Q: How can a nanobody match a largely helical surface where greasy phenylalanines sit among acidic, basic and amide side chains? That is the problem at this site on a bacterial peptidase.

The target sequence: MIQSFQHKGLRLFFENEDTAKLPAAHTNRIRNILTRLEFAKSLEDIGTPGSRLHSLSGKLKGFYAVNVSGNWRIIFRFEHGNAYDVDYLDYH

The starting nanobody: QLQLVESGGGLVQAGGSLRLSCTASGSLKEMGWFRQGPGKEREFVAVIRNKSDEPYYVDSVKGRFTISRDNAKNTLYLQMNSLKSEDTAVYYCAAKPQKKYGKRYWGKGTRVTVSS

Folding the sequences together gives this model.
Amino acid sequence: MIQSFQHKGLRLFFENEDTAKLPAAHTNRIRNILTRLEFAKSLEDIGTPGSRLHSLSGKLKGFYAVNVSGNWRIIFRFEHGNAYDVDYLDYH
Amino acid sequence: QLQLVESGGGLVQAGGSLRLSCTASGSLKEMGWFRQGPGKEREFVAVIRNKSDEPYYVDSVKGRFTISRDNAKNTLYLQMNSLKSEDTAVYYCAAKPQKKYGKRYWGKGTRVTVSS
Repeated sequence: MIQSFQHKGLRLFFENEDTAKLPAAHTNRIRNILTRLEFAKSLEDIGTPGSRLHSLSGKLKGFYAVNVSGNWRIIFRFEHGNAYDVDYLDYH
Repeated sequence: QLQLVESGGGLVQAGGSLRLSCTASGSLKEMGWFRQGPGKEREFVAVIRNKSDEPYYVDSVKGRFTISRDNAKNTLYLQMNSLKSEDTAVYYCAAKPQKKYGKRYWGKGTRVTVSS
């Protein structure tokens, strides 16, 4: 279950279907990723073909990333079926 | 306070069908079904979000279960076909109000027993 967001636009979209802070071309993909995060019991429930689920290092150690489009990612911490600090960013 | 009332549970033979209903006291952005089998944690079954009717299912029920809702009646349905003994559980209606993430409201549950 999603417990917290770092990205205000993601939070507004998750809570209210408010797309004003998100690219229109990405909203369906973002919705599917957030749905998986909300209901996942484990990391296996989050990864799909093409999502490229992977762990991050350096300043983002402890985060996982999934692809949205191009260089854009949703990143999150995940512990015991809960997602934390969910963020949406351009990551190279 | 949000109220959710489930109905439609019962005893059914394997391969049979049941339809669950859940009536909400108000309009909601997300409604779904969870279940808890004997000695198991509560698990996600299906959810429907926004007015586009884009349902999402756990893999074990895809093709057998159909979630739908009637917004005019604030009622959520779960059509369960090709039932298996593994589907035996208490089924809970769940909903989120639009203004809060991470918080879900629960019904009292309705019991489904699938016999061989």

A: The starting design has no reliably modelled placement on the target. All structures and outcomes here are computed, with no affinity measurements behind them. Numbering runs sequentially along each chain, not by an antibody scheme, and each candidate is compared with its parent, the best design so far.

Q: What does V47A/Y56R/Y101R/R104N do?

A: Predicted affinity falls. Binder positions 47 and 56 flank CDR2, while 101 and 104 lie in CDR3. Neither design docks convincingly, so contacts cannot explain the decline. The starting design remains the parent.

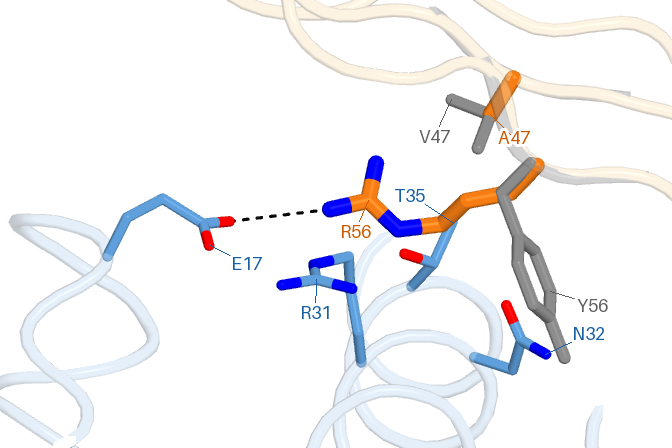
Y56R and V47A near target E17, R31, N32 and T35, with the old binder overlaid on the new pose, old side chains gray, new ones orange and target residues blue. Each close-up shows one of several predicted models, with close polar atoms joined by dashes; the text follows the consensus of the predictions, so the two can differ.

Q: And K29F/E54Y/K99G/Y101L, spanning all three CDRs?

A: Predicted affinity rises sharply, and this becomes the parent. A defined interface appears: binder F29 rests against target F14 and E15, Y54 against target R31, and L101 against target Q3, F5 and F14. Binder G99 only grazes the surface. Trading charges for nonpolar surface plausibly suits the phenylalanine patch, though no single swap can be credited.

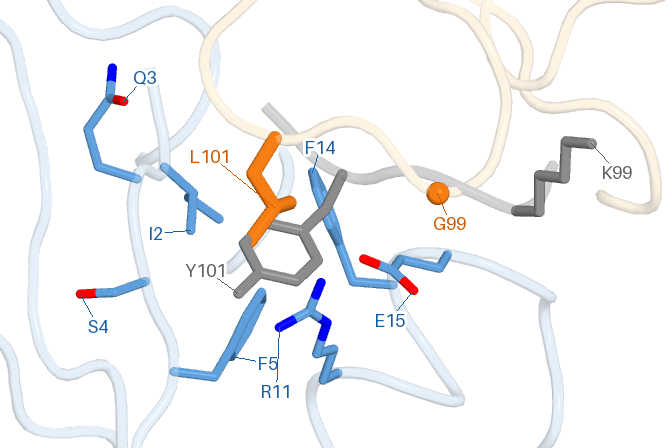
Y101L and K99G beside target Q3, F5, R11, F14 and E15.

Q: What about G99Q in CDR3?

A: It is predicted to destabilize the complex. Glutamine reaches target F14 and E15, but binder F29 leaves target F14 and binder Q98 loses its hydrogen bond to target N16. Glycine, which stays, may give its neighbours room to settle.

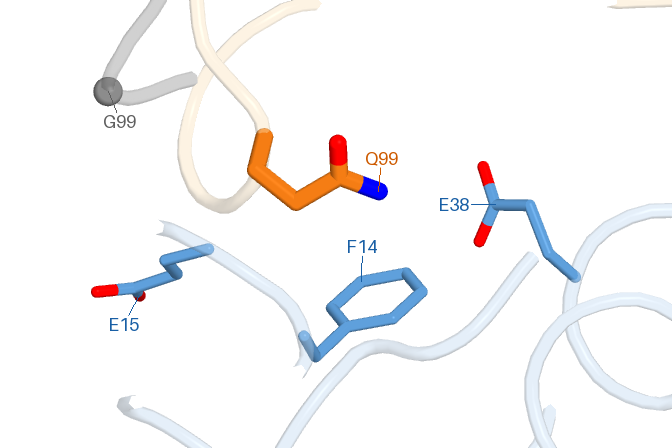
G99Q near target F14, E15 and E38, with the old binder overlaid on the new pose.

Q: How does R49W, in CDR2, fare?

A: Predicted affinity rises, so W49 is carried forward. Arginine sits close to the similarly charged target R31. Tryptophan instead lies against target F13, F14, E17 and R31 and hydrogen-bonds to T35, while binder N50 and K51 gain hydrogen bonds along target N16 and E17. The ring probably both relieves repulsion and covers nonpolar surface.

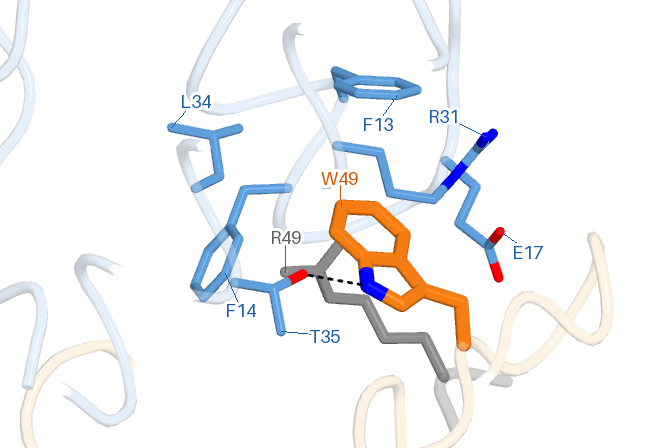
R49W among target F13, F14, E17, R31, L34 and T35.

Q: And W49D at the same position?

A: Predicted affinity falls. Aspartate gives up the ring's contacts and brings negative charge near target E17, and binder F29 loses its packing too. With target E17 and R31 both nearby, either charge seems to meet a repelling neighbour.

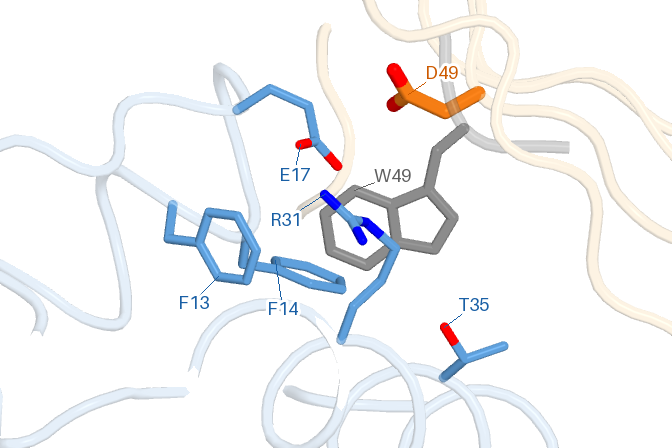
W49D among target F13, F14, E17, R31 and T35.

Q: What happens with K51M, further along CDR2?

A: The swap is predicted to destabilize the complex. Methionine keeps the packing and backbone hydrogen bond with target E17, but lacks lysine's bond to the target N16 backbone, which may be the cost.

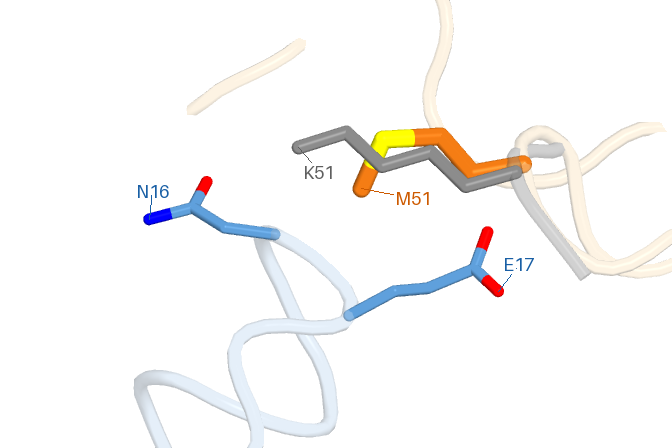
K51M beside target N16 and E17.

Q: What about Y56A?

A: Here predicted affinity drops. Tyrosine lies across target T35 and R36 and hydrogen-bonds to R36, whereas alanine scarcely reaches T35. A methyl group looks too short to cover this helix.

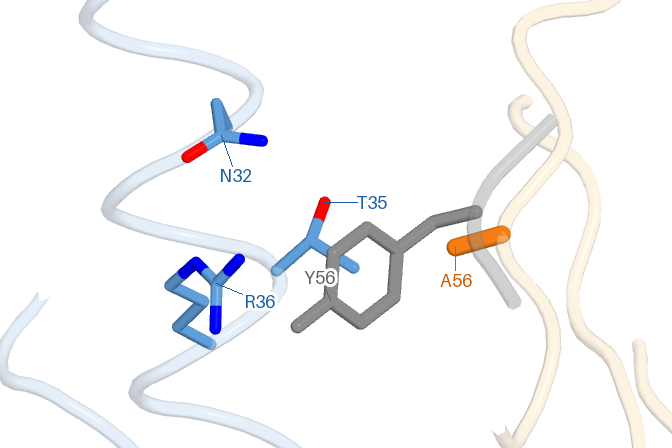
Y56A facing target N32, T35 and R36.

Q: And G99S/R104K, both in CDR3?

A: Predicted affinity is about level, and the parent stays. Serine finds no lasting contact. Lysine loses arginine's salt bridge to target E38 and its packing with M1, only brushing F39. New packing by binder Y54 and Y56 around target N32 may compensate.

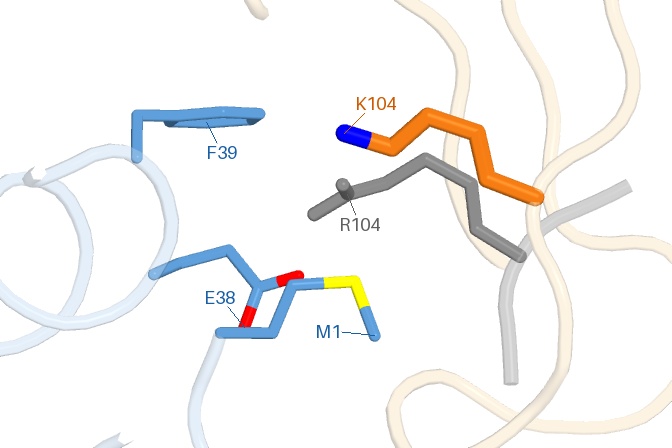
R104K near target M1, E38 and F39.

Q: What does R104G do alone?

A: Predicted affinity falls steeply. Glycine abandons target M1, E38 and F39, and binder Y54 also loses its hydrogen bond to target N32. Arginine appears to anchor this edge through both its charge and its long side chain.

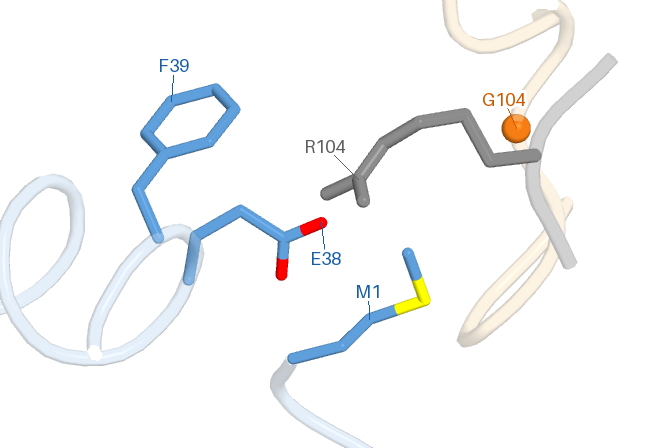
R104G near target M1, E38 and F39.

Q: How about W49Q/N50Y/L101N/R104M?

A: This candidate is predicted to destabilize the complex severely, and it has no dependable placement. Removing the packing of binder W49 and L101 along with the R104 salt bridge probably strips too much support, but the effects cannot be separated.

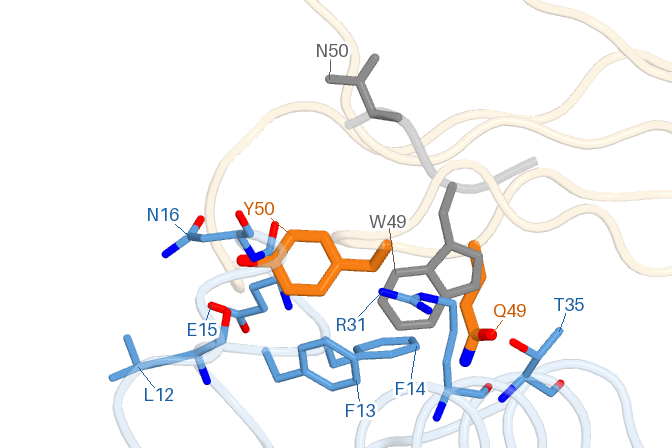
W49Q and N50Y overlaid on the parent's pose, near target F13, F14, N16, R31 and T35.

Q: And E30F/N50R/Y54W/Y56D?

A: Predicted affinity hardly moves, so the parent is kept. In CDR1, F30 removes a negative charge near target E38 and adds contact with target F14. Binder R50 retains the backbone bond to target E17, while W54 and D56 lose the tyrosines' hydrogen bonds to target N32 and R36. Gains and losses may cancel.

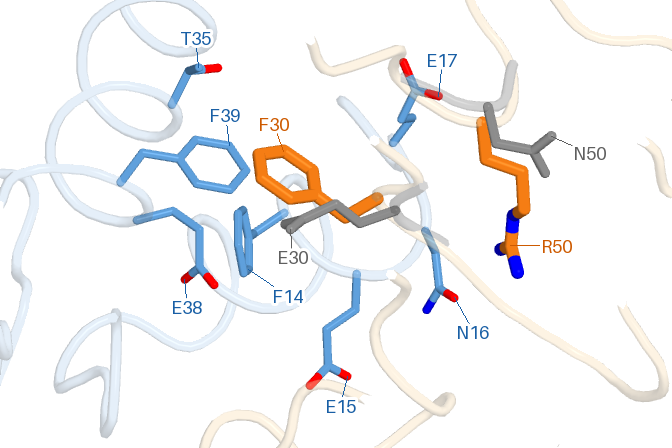
E30F and N50R near target F14, E17, E38 and F39.

Q: What about N50D by itself?

A: Predicted affinity is essentially unchanged, and the swap is not kept. Aspartate puts like charge near target E17, yet the hydrogen bond to that residue survives. It uses the binder's backbone, which may explain the tolerance.

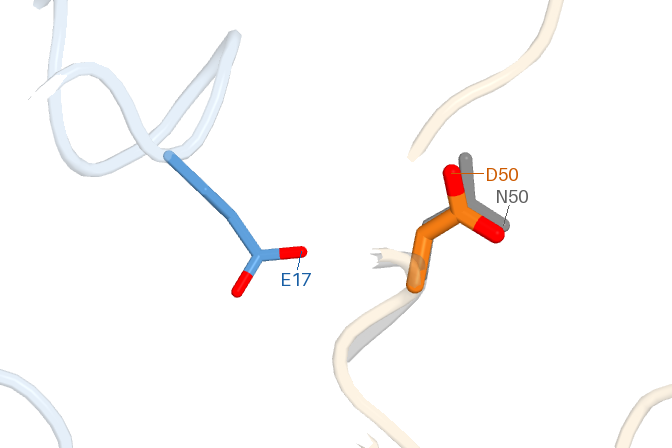
N50D beside target E17.

Q: What comes of E30R/K51H/Y56F/R104Q?

A: The complex is predicted to be about as stable, leaving the parent in place. Binder R30 sheds the repulsion with target E38 and bonds to the target F14 backbone. That may offset the rest: H51 loses the bond to target N16, F56 keeps its packing without the bond to target R36, and Q104 loses the salt bridge.

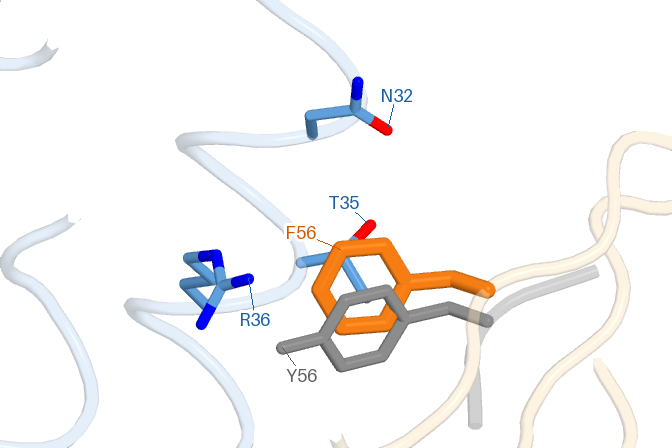
Y56F facing target N32, T35 and R36.

Q: And S52Y in CDR2?

A: Predicted affinity falls sharply. Tyrosine still hydrogen-bonds to target E17 and adds packing with E17 and R31, so local contacts do not explain the drop. Binder Y56 loses its bond to target R36, hinting that the bulk shifts the loop.

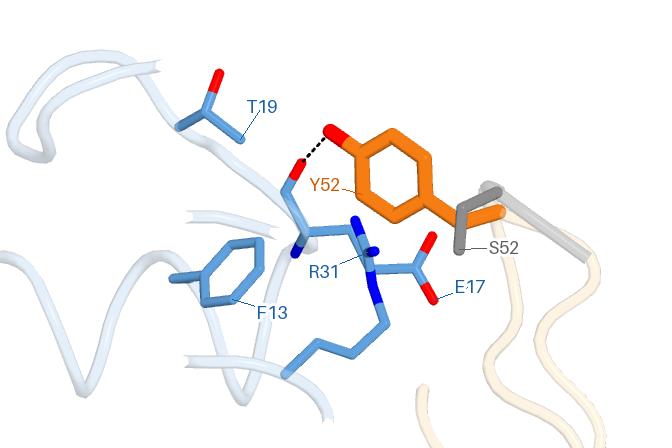
S52Y near target F13, E17, T19 and R31.

Q: How does F29K/W49Y/Y54D/R104Y fare?

A: A large fall in predicted affinity results, and no trustworthy docking remains. Charges replace the rings lying against target F14 and R31, while the binder's W49 and R104 also go. Any of these could contribute.

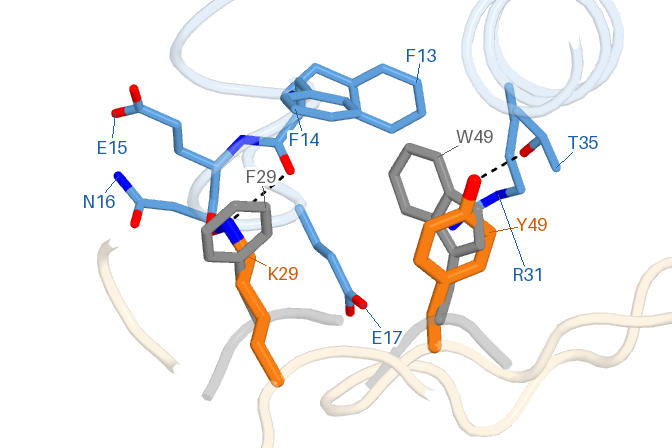
W49Y and F29K near target F13, F14, E15, E17 and R31.

Q: What about W49N alone?

A: It is predicted to destabilize the complex greatly. Asparagine hydrogen-bonds to target E17 but loses the broad packing around target F13, F14 and R31, and the bond to T35. Neutrality alone seems insufficient, so tryptophan's large surface probably matters.

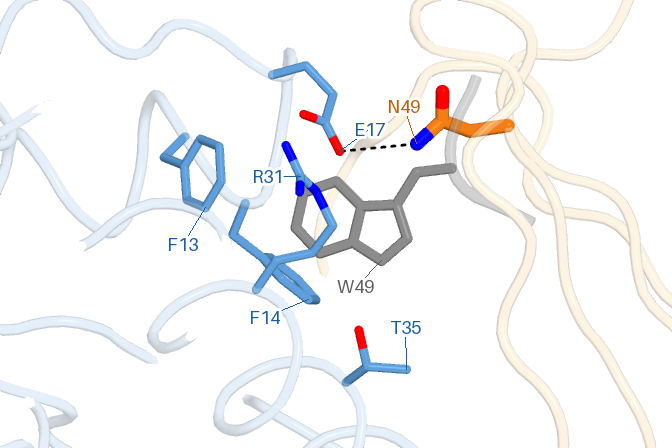
W49N among target F13, F14, E17, R31 and T35.

Q: And S52K/Q98L?

A: Predicted affinity declines. Despite its opposite charge, lysine only skims target E17, forfeiting serine's hydrogen bonds. In CDR3, leucine cannot replace glutamine's bond to target N16. Either loss could be responsible.

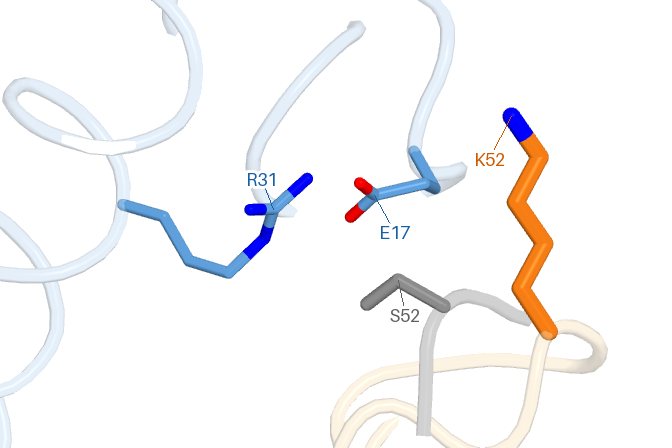
S52K near target E17 and R31.

Q: What does E30M/N50W do?

A: The pair is predicted to stabilize the complex strongly, and the candidate becomes the parent. Methionine settles against target F14, where glutamate lay near target E38 and F39. Binder W50 loses the backbone bond and hardly meets target E17. Elsewhere, binder W49 gains packing with target L34, and Y54 with target N28 and N32. Relief of charge repulsion may allow a closer fit, but neither swap is tested alone.

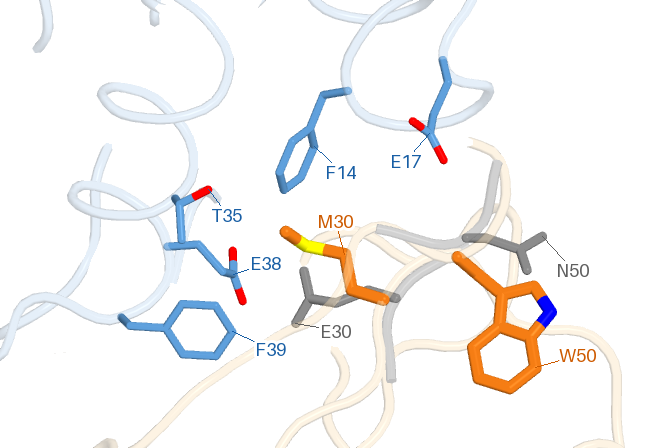
E30M and N50W near target F14, E17, T35, E38 and F39.

Q: Which design is best overall?

A: That one, carrying K29F/E30M/R49W/N50W/E54Y/K99G/Y101L. Its predicted affinity is far above the start's, and its interface is confidently modelled.

Its sequence: QLQLVESGGGLVQAGGSLRLSCTASGSLFMMGWFRQGPGKEREFVAVIWWKSDYPYYVDSVKGRFTISRDNAKNTLYLQMNSLKSEDTAVYYCAAKPQGKLGKRYWGKGTRVTVSS

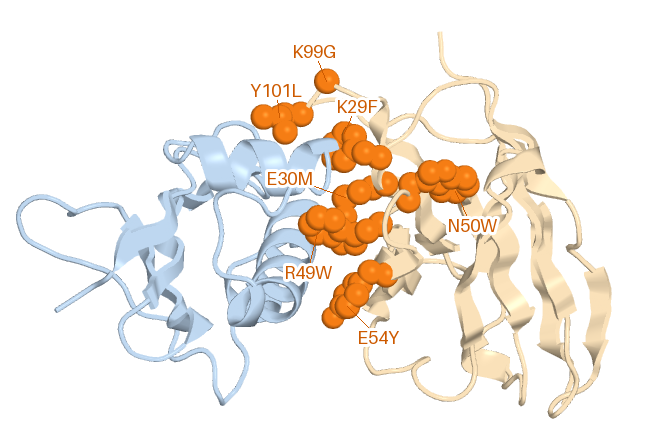
The whole final complex, with the target pale blue, the binder pale orange and side chains that differ from the start as orange spheres.

Q: So what does this target want from a binder?

A: The predictions favor nonpolar cover around target F14, supplied by binder F29, M30, L101 and, with the clearest evidence, W49. Binder framework residues F34, F44 and V47 cover target F39. Around this core, they favor binder tyrosines at 54 and 56 along the helix bearing target R31 to R36, lysine at 51 and a small serine at 52 beside target E17, and arginine at 104 paired with target E38.

They disfavor charged or small polar side chains at binder 49, bulk at 52, and cutting 56 or 104 down to a stub. An acid at binder 30 is probably best avoided too, whereas position 50 appears to accept varied chemistry.